Interviewer: How does an antibody grip a surface where acidic side chains lie among hydrophobic patches and a few positive charges? That is the problem posed by this site on the sulfur reduction protein DsrE from the Asgard group.

The target sequence is: MEMERVLIIFRKGPYGHINSLEGIRIAQGLLVLDVEADAVFIDDGVFNLVKDQNPTGIGHHSVMGALEAMHRYDIPIFACKQSMQKRGLTIEDIDPALEVKVISLEELSDLLLQAEATIAL

The starting Fv, with heavy chain (HC) and light chain (LC) each numbered sequentially, is: VH: QVHLVQSGAEVKKPGASVKVSCKASGYINNSRRLHWVRQAPGQRLEWMGWIIPKYAFARYSQKFQDRVTITRDTSASTAYMELSSLRSEDTAVYYCALSLNRRVRHPFDIWGQGTMVTVSS VL: DIVMTQSPDSLAVSLGERATINCKSSQNLFNIFNGKNKLAWYQQKPGQPPKLLFYWASKRSSGVPDRFSGSGSGTDFTLTISSLQAEDVAVYYCHQSYGRVRTFGGGTKVEIK

Predicted structure:
């Protein structure tokens, strides 16, 4: 039985963690196998999507490059609205190049229910 | 028994916009990508972009990105393709299409009947 | 973008004779992870949308007559009509779904000689 749709859940921020880079590479690998991947950023994971304020910095810059690649491969990128609100973030804080869709808790629940598999990071 | 029914032929002047509709009947998973493809008279098919109707998540070919918008109305099971700043070379038949296979990169087995758009002064 | 090149541009074949259509891609369309060539063939008659004939290079779509066959892998693909019928007069297109951007061949018009 082949898996055709995977949701990758990013819960941790960009600094001091390699989980975001690992998640992005998993998403790219699934696409190579013709498996649909969706990426959703919740909790501290929403910080991965914030515009890089220091382009010469290490760490967050690496995650931004990987996110831009994921976007180029047409992997949908979602961000939890509640997670952003709790952290004082708005769509204006998010890198517009990523074309992130901000979703409600109800939309997040629907996304989780239709996924055939999930990978939480 | 999935069918895609498109709106009727249109005649437009250069500089105008056109909005073509594509209504789905039968069982369709709103998470499937619905594609738009055009064909100028006597020429090859040209892919324009897709939408995932459930999320209103669309992506476009680079050639059309500045002029095309793909949208949907899930309550009416209808997708729309709008092309702005029309030129005579936009004269073509416009198709919506999808694959019943759940994989991301599968060829199209369901096509709308096509909508002729003629751009002339 | 992956460039799809078809040959010939047009082909005149007597009824009952073999028609052979070639398609070449600028990149290898074989996905080594799932073993599939991401190449399809469509038939298009005047005033109609394209009809899917083959996917994965050689897998027959439902309702496609046995006289049609698809073959090839990698960058070189062939559509063959073993015994041309009058209803086979059409333009035939190859299509790649390997890349992000879908691209089509220029078409081969098949006519009765």
């Amino acid at each position: 039985m082949e898996m055709e749709r995977v949701l990758i859940i990013f819960r941790k921020g960009p600094y001091g963690h390699i989980n975001s880079l690992e998640g992005i590479r998993i998403a790219q690998g699934l696409l190579v196998l013709d498996v649909e991947a969706d990426a959703v950023f919740i909790d501290d994971g929403v910080f991965n999507l914030v515009k890089d304020q220091n382009p010469t910095g290490i760490g967050h810059h690496s995650v931004m490059g990987a996110l831009e690649a994921m976007h180029r491969y047409d992997i949908p990128i979602f961000a939890c609205k509640q997670s952003m609100q709790k952290r004082g973030l708005t769509i204006e804080d998010i890198d517009p190049a990523l074309e992130v869709k901000v979703i409600s808790l109800e939309e997040l629940s629907d996304l989780l229910l239709q996924a055939e598999a999930t990978i939480a990071l | 028994q999935v069918h895609l029914v498109q709106s009727g032929a249109e005649v437009k002047k250069p500089g105008a916009s056109v909005k073509v509709s594509c209504k789905a009947s039968g069982y369709i998973n709103n998470s499937r990508r619905l594609h738009w493809v055009r064909q100028a008279p006597g020429q090859r098919l040209e892919w324009m972009g897709w939408i995932i109707p459930k999320y209103a998540f669309a992506r476009y070919s680079q050639k059309f990105q500045d002029r095309v918008t793909i949208t949907r109305d899930t309550s009416a099971s209808t997708a729309y393709m709008e092309l702005s700043s029309l030129r005579s070379e936009d004269t073509a038949v416009y198709y919506c299409a999808l694959s019943l296979n759940r994989r991301v990169r599968h060829p199209f087995d369901i096509w709308g009947q096509g909508t002729m758009v003629t751009v002339s002064s | 973008d992956i460039v799809m090149t078809q040959s010939p541009d047009s082909l005149a074949v007597s009824l009952g004779e073999r028609a052979t259509i070639n398609c070449k891609s600028s990149q290898n369309l074989f996905n080594i992870f799932n073993g599939k060539n991401k190449l399809a063939w469509y038939q298009q008659k005047p005033g109609q949308p394209p009809k899917l004939l083959f996917y994965w290079a050689s897998k027959r779509s439902s309702g496609v007559p046995d006289r049609f066959s698809g073959s090839g892998s990698g960058t070189d693909f062939t559509l063959t009509i073993s015994s041309l019928q009058a209803e086979d007069v059409a333009v035939y297109y190859c299509h790649q779904s390997y890349g992000r951007v879908r691209t089509f061949g220029g078409g081969t018009k098949v006519e009765i000689k």

Designer: The structures and effects described here are all computed predictions, with no binding measurements behind them. Each round is compared with the parent sequence, the best design up to that point.

Interviewer: What does HC R103K do in CDR-H3?

Designer: It ranks about the same, so the parent stays. Arginine forms a salt bridge with target E2, hydrogen-bonds to the L33 backbone and rests against D34. Lysine keeps only the D34 contact, suggesting that the others contribute little.

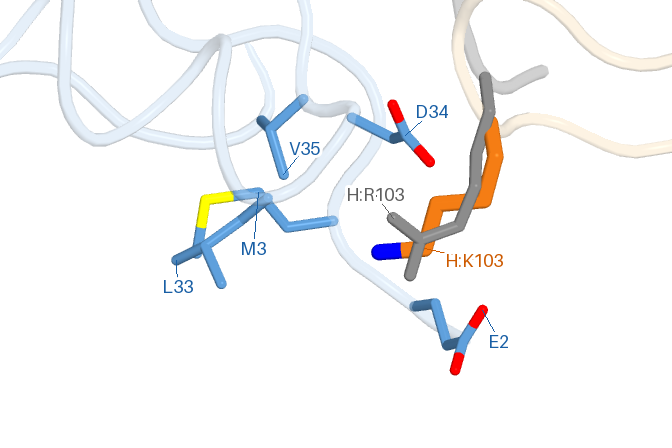
HC R103K near target E2, L33 and D34, with the old side chain gray, the new one orange and target residues blue. Throughout, dashed lines are the polar contacts of just the one model drawn; a bond that most other predictions lack is treated as absent in the text.

Interviewer: And HC R102N with LC K38R?

Designer: Predicted binding is essentially unchanged, and neither swap is kept. HC N102 still lies against target E4 but loses arginine's salt bridges to E4 and E116. In CDR-L1, R38 pairs with target D34 just as lysine does.

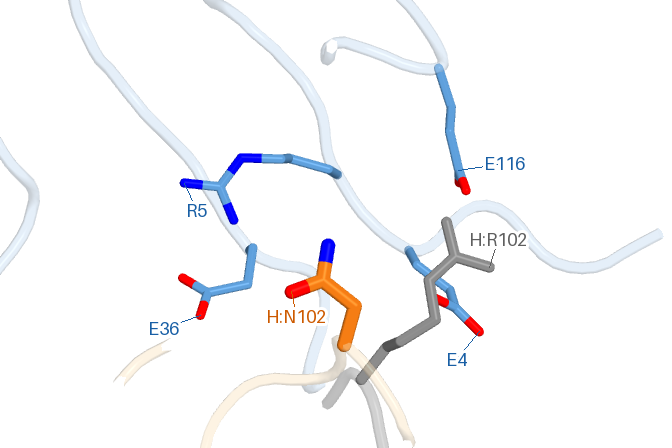
HC R102N beside target E4 and E116.

Interviewer: What about HC Y55L with LC R100K?

Designer: The pair ranks lower and is dropped. In the parent, Y55 of CDR-H2 sits against target F78 and L111, with hydrogen bonds to Q114 and, through its backbone, K101. R100 of CDR-L3 engages target D74 and the R72 backbone. The variant has no reliable modelled placement, and either swap could be responsible.

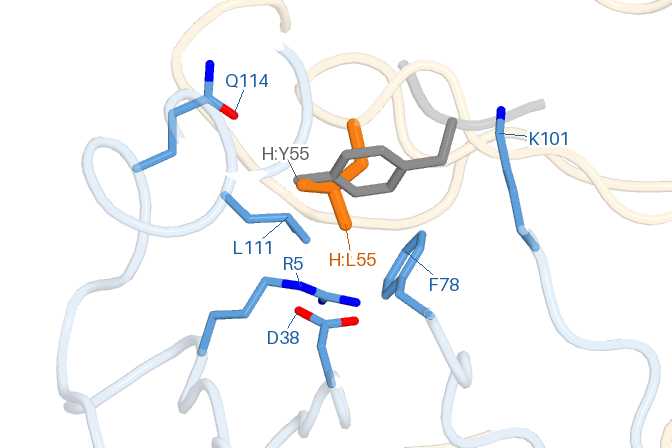
HC Y55L among target F78, K101, L111 and Q114.

Interviewer: How does HC W50R with LC N31K fare?

Designer: Predicted binding is weaker, so the parent stands. HC W50 lies against target D74, and LC N31 hydrogen-bonds to the backbone of target V32. Extra positive charge might seem to suit the nearby acids, but this variant's binding position is too uncertain to show what replaces those contacts.

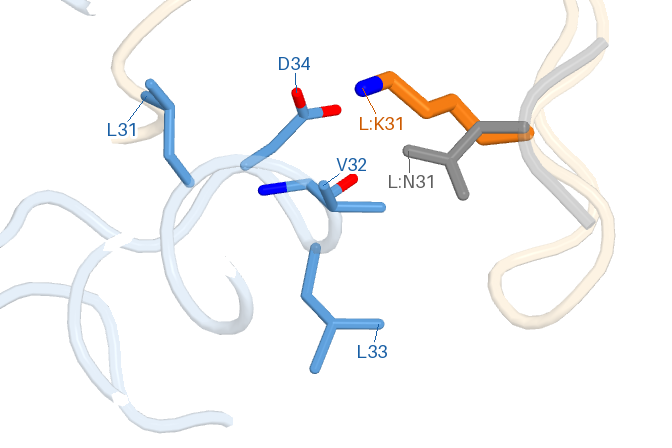
LC N31K near target V32 and D34, with the variant overlaid on the earlier design's pose.

Interviewer: And HC S31N with HC R59Y?

Designer: That design is predicted to bind more weakly and is set aside. HC S31 hydrogen-bonds to target Q114, while HC R59 bonds to H71 and forms salt bridges with D74 and E99. Tyrosine cannot supply that charge, a plausible cost, but the swaps come together and the new arrangement is unresolved.

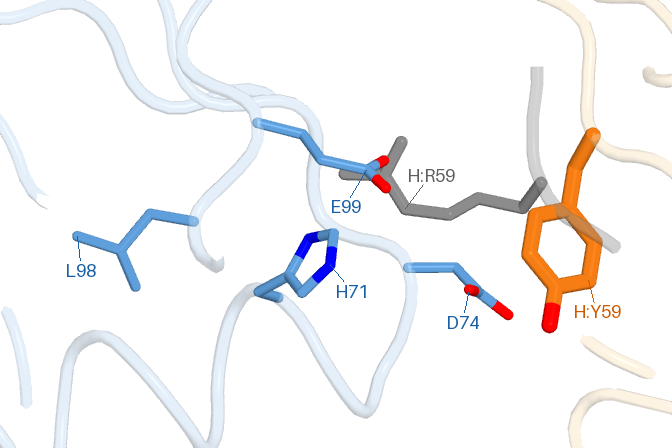
HC R59Y near target H71, D74 and E99.

Interviewer: What happens with HC K54T?

Designer: The ranking holds level, and the parent is retained. Both side chains rest against target Q114, so this CDR-H2 position apparently has little need of lysine's charge or length.

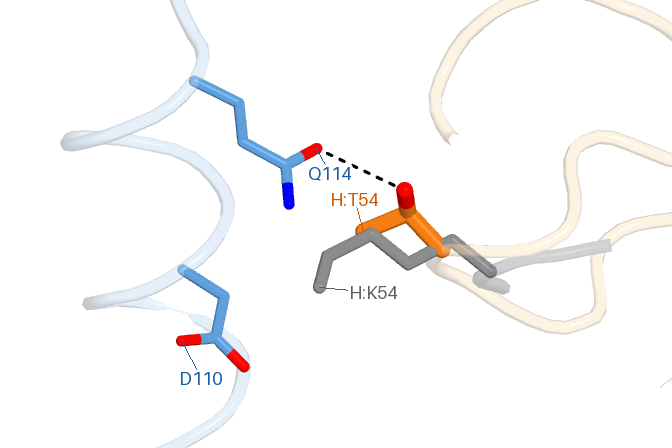
HC K54T beside target D110 and Q114.

Interviewer: What about HC K54N with HC R103G?

Designer: This ranks higher and becomes the parent. HC N54 hydrogen-bonds to target Q114, where lysine only makes contact. HC G103 gives up the bonds to target E2 and L33 and just grazes D34 and E36. The amide pairing may help, or glycine may let CDR-H3 settle differently, but neither swap is tested alone.

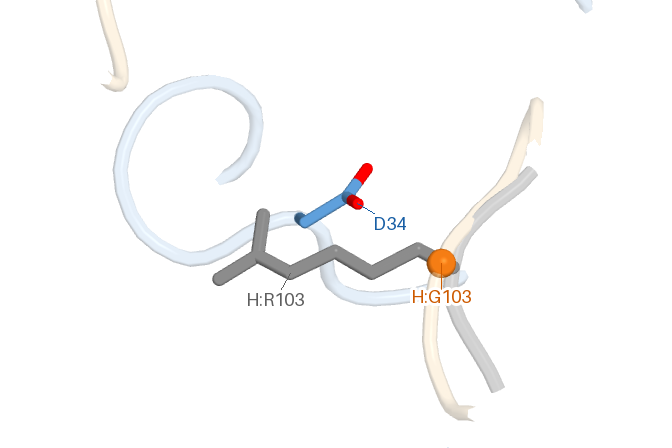
HC R103G near target D34, with the old binder overlaid on the new pose.

Interviewer: What does HC R32F do in CDR-H1?

Designer: Predicted binding is far weaker, so arginine stays. In the current parent it forms a salt bridge with target E4. Phenylalanine leaves no dependable picture of the complex, but a nonpolar ring is presumably a poor substitute for that acid's charged partner.

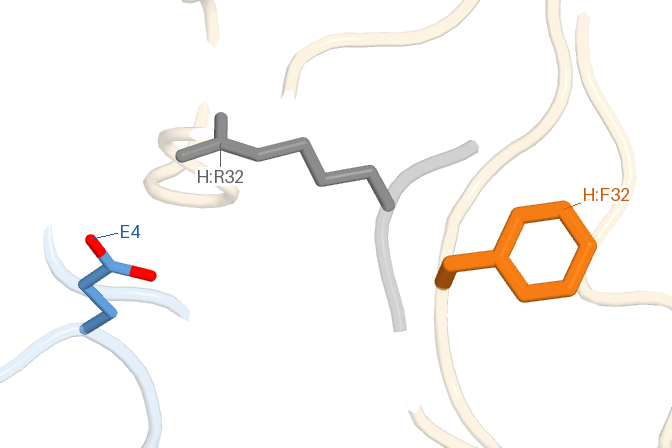
HC R32F beside target E4.

Interviewer: And HC Y55D?

Designer: It ranks far lower and is discarded. The tyrosine now hydrogen-bonds to target D38, while still lying against F78 and L111. The variant cannot be placed with confidence, but aspartate probably both removes the packing surface and brings a negative charge close to D38.

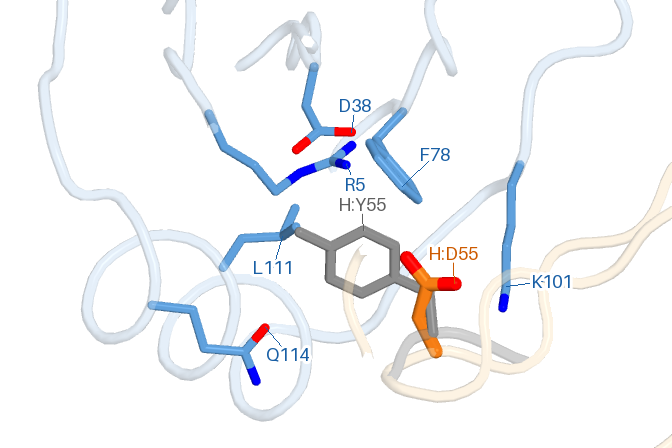
HC Y55D near target D38, F78 and L111, with the variant overlaid on the earlier design's pose.

Interviewer: How about HC Y55H?

Designer: This one is predicted to bind more tightly and is carried forward. Histidine keeps the hydrogen bond to target D38 and the packing on F78 and L111, though the backbone bond to K101 goes. Elsewhere, HC I52 meets target R5, and HC R59 and R102 bond to the backbones of target H71 and M3, respectively, while LC K38 loses its salt bridge to D34. The smaller ring may do tyrosine's job while letting neighboring residues seat better.

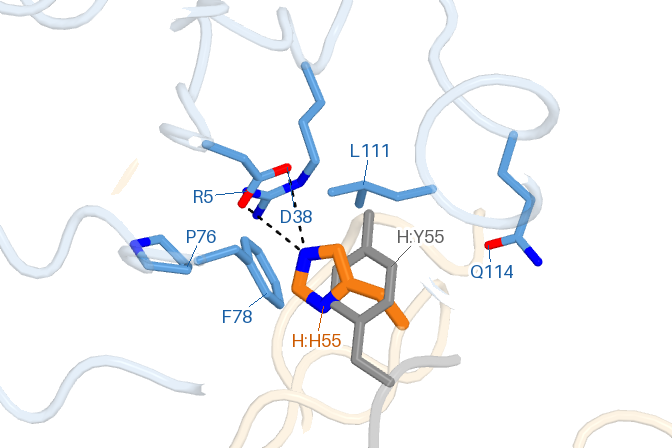
HC Y55H among target D38, F78 and L111.

Interviewer: What comes of HC R33Y?

Designer: Predicted binding is much weaker, and the swap is rejected. This CDR-H1 arginine sits close to the like charge of target R5, but it forms a salt bridge with E36 and bonds to the D74 backbone. Tyrosine hydrogen-bonds to R5 and lies against E36, losing both of those bonds, and HC S31 and I52 lose contact with R5. Relieving the repulsion seems not to repay these losses.

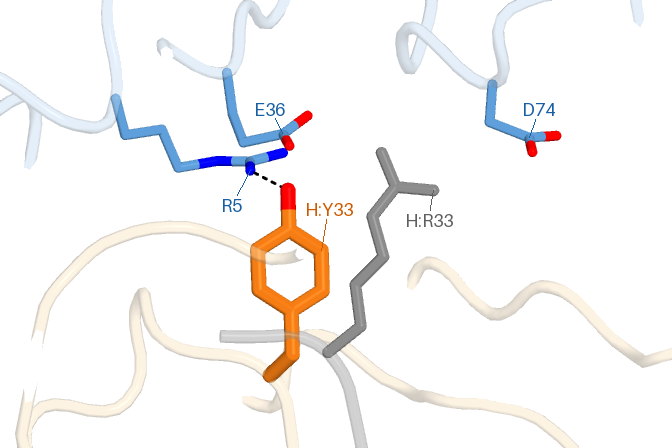
HC R33Y among target R5, E36 and D74.

Interviewer: And HC F57Y with HC R105W?

Designer: Together they rank higher, giving a new parent. In CDR-H2, Y57 keeps phenylalanine's packing on target P76, F78 and K101 and adds a hydrogen bond to the E99 backbone. In CDR-H3, W105 trades arginine's bonds with target D74 and the R72 backbone for nonpolar contact with L31 and Y73. HC R102 also gains a bond to the target L33 backbone, and HC V104 engages E36 and D74. Both swaps look chemically suitable, though the credit cannot be divided.

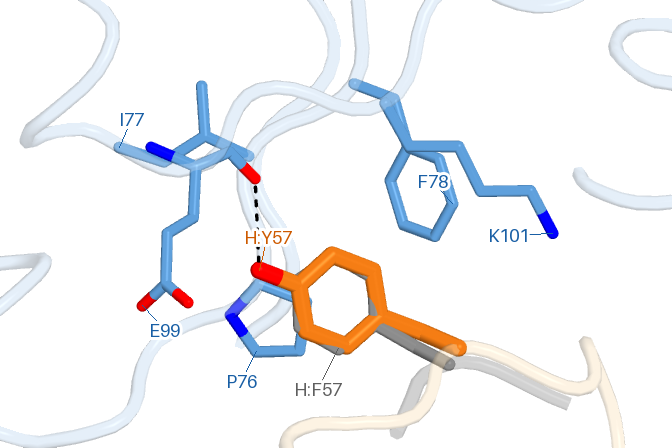
HC F57Y near target P76, F78, E99 and K101.

Interviewer: What does HC Y57W do?

Designer: It is predicted to bind more weakly, so tyrosine remains. Tryptophan covers the same target residues but lacks the bond to the E99 backbone. HC N29 and R33 gain contacts, while HC R59 loses its bond to target H71 and HC V104 loses its hold on E36 and D74. The missing hydroxyl and extra bulk may both matter.

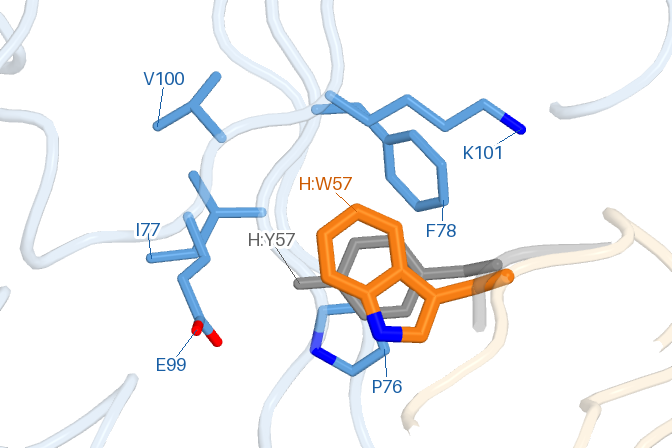
HC Y57W against target P76, F78 and K101, with E99 nearby.

Interviewer: And HC H55T?

Designer: That ranks lower, and histidine is kept. Threonine touches target F78 and restores the backbone bond to K101, but loses D38 and L111. It is probably too short to span the patch as the rings do.

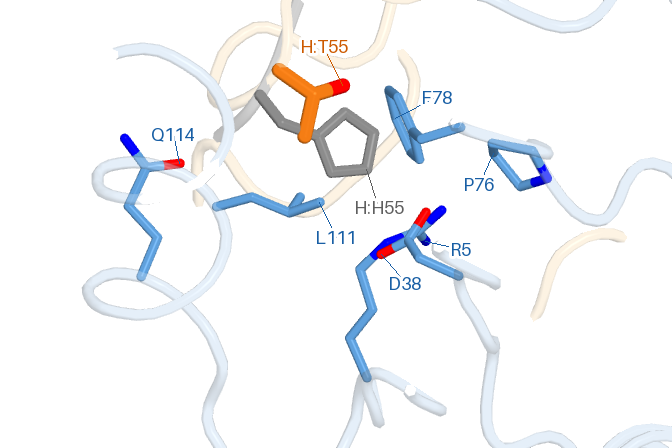
HC H55T near target D38, F78 and L111.

Interviewer: What about LC F33L in CDR-L1?

Designer: Predicted binding is stronger, and the swap is adopted. Leucine rests on target Q28, V32 and Y73, just as phenylalanine does, so its own contacts don't explain the gain. A small shift in fit might, since LC Y98 now packs against and hydrogen-bonds to target R72, and HC I52 reaches P76.

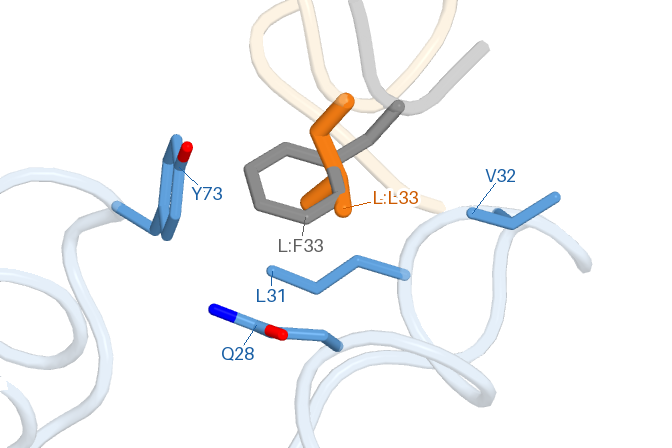
LC F33L against target Q28, V32 and Y73.

Interviewer: Which design comes out best overall?

Designer: The one carrying HC K54N, Y55H, F57Y, R103G and R105W, plus LC F33L. It ranks far higher than the start, and its interface is predicted with confidence.

Its sequence is: VH: QVHLVQSGAEVKKPGASVKVSCKASGYINNSRRLHWVRQAPGQRLEWMGWIIPNHAYARYSQKFQDRVTITRDTSASTAYMELSSLRSEDTAVYYCALSLNRGVWHPFDIWGQGTMVTVSS VL: DIVMTQSPDSLAVSLGERATINCKSSQNLFNILNGKNKLAWYQQKPGQPPKLLFYWASKRSSGVPDRFSGSGSGTDFTLTISSLQAEDVAVYYCHQSYGRVRTFGGGTKVEIK

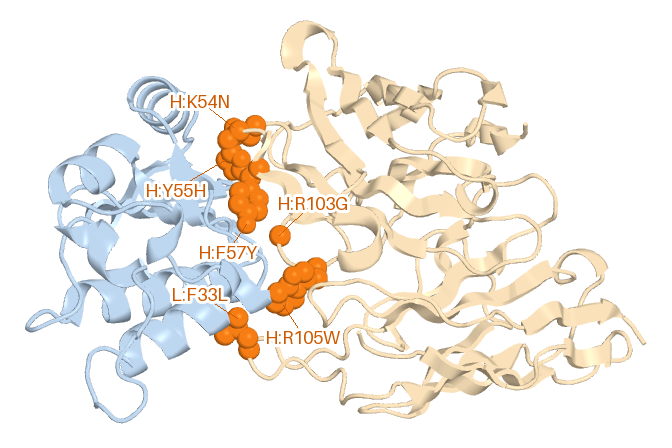
The final complex, with the target pale blue, the binder pale orange and side chains that differ from the start as orange spheres.

Interviewer: So what does this target want from a binder?

Designer: The predictions favor positive charge in particular places: arginine at HC 32 for target E4 and at HC 33 for E36. HC R59 also pairs with target D74 and E99, though its contribution is not isolated. Charge appears dispensable at HC 54 and 103.

Over the patch of target P76, F78 and L111, they favor modest rings that also hydrogen-bond: histidine at HC 55, reaching D38, and tyrosine at HC 57, reaching the E99 backbone. Near target V32 and Y73, they favor nonpolar packing from leucine at LC 33, with tryptophan at HC 105 supported only as part of a pair.

The changes to avoid are aromatic replacements for HC R32 or R33, an acidic or short side chain at HC 55, and a bulkier ring at HC 57.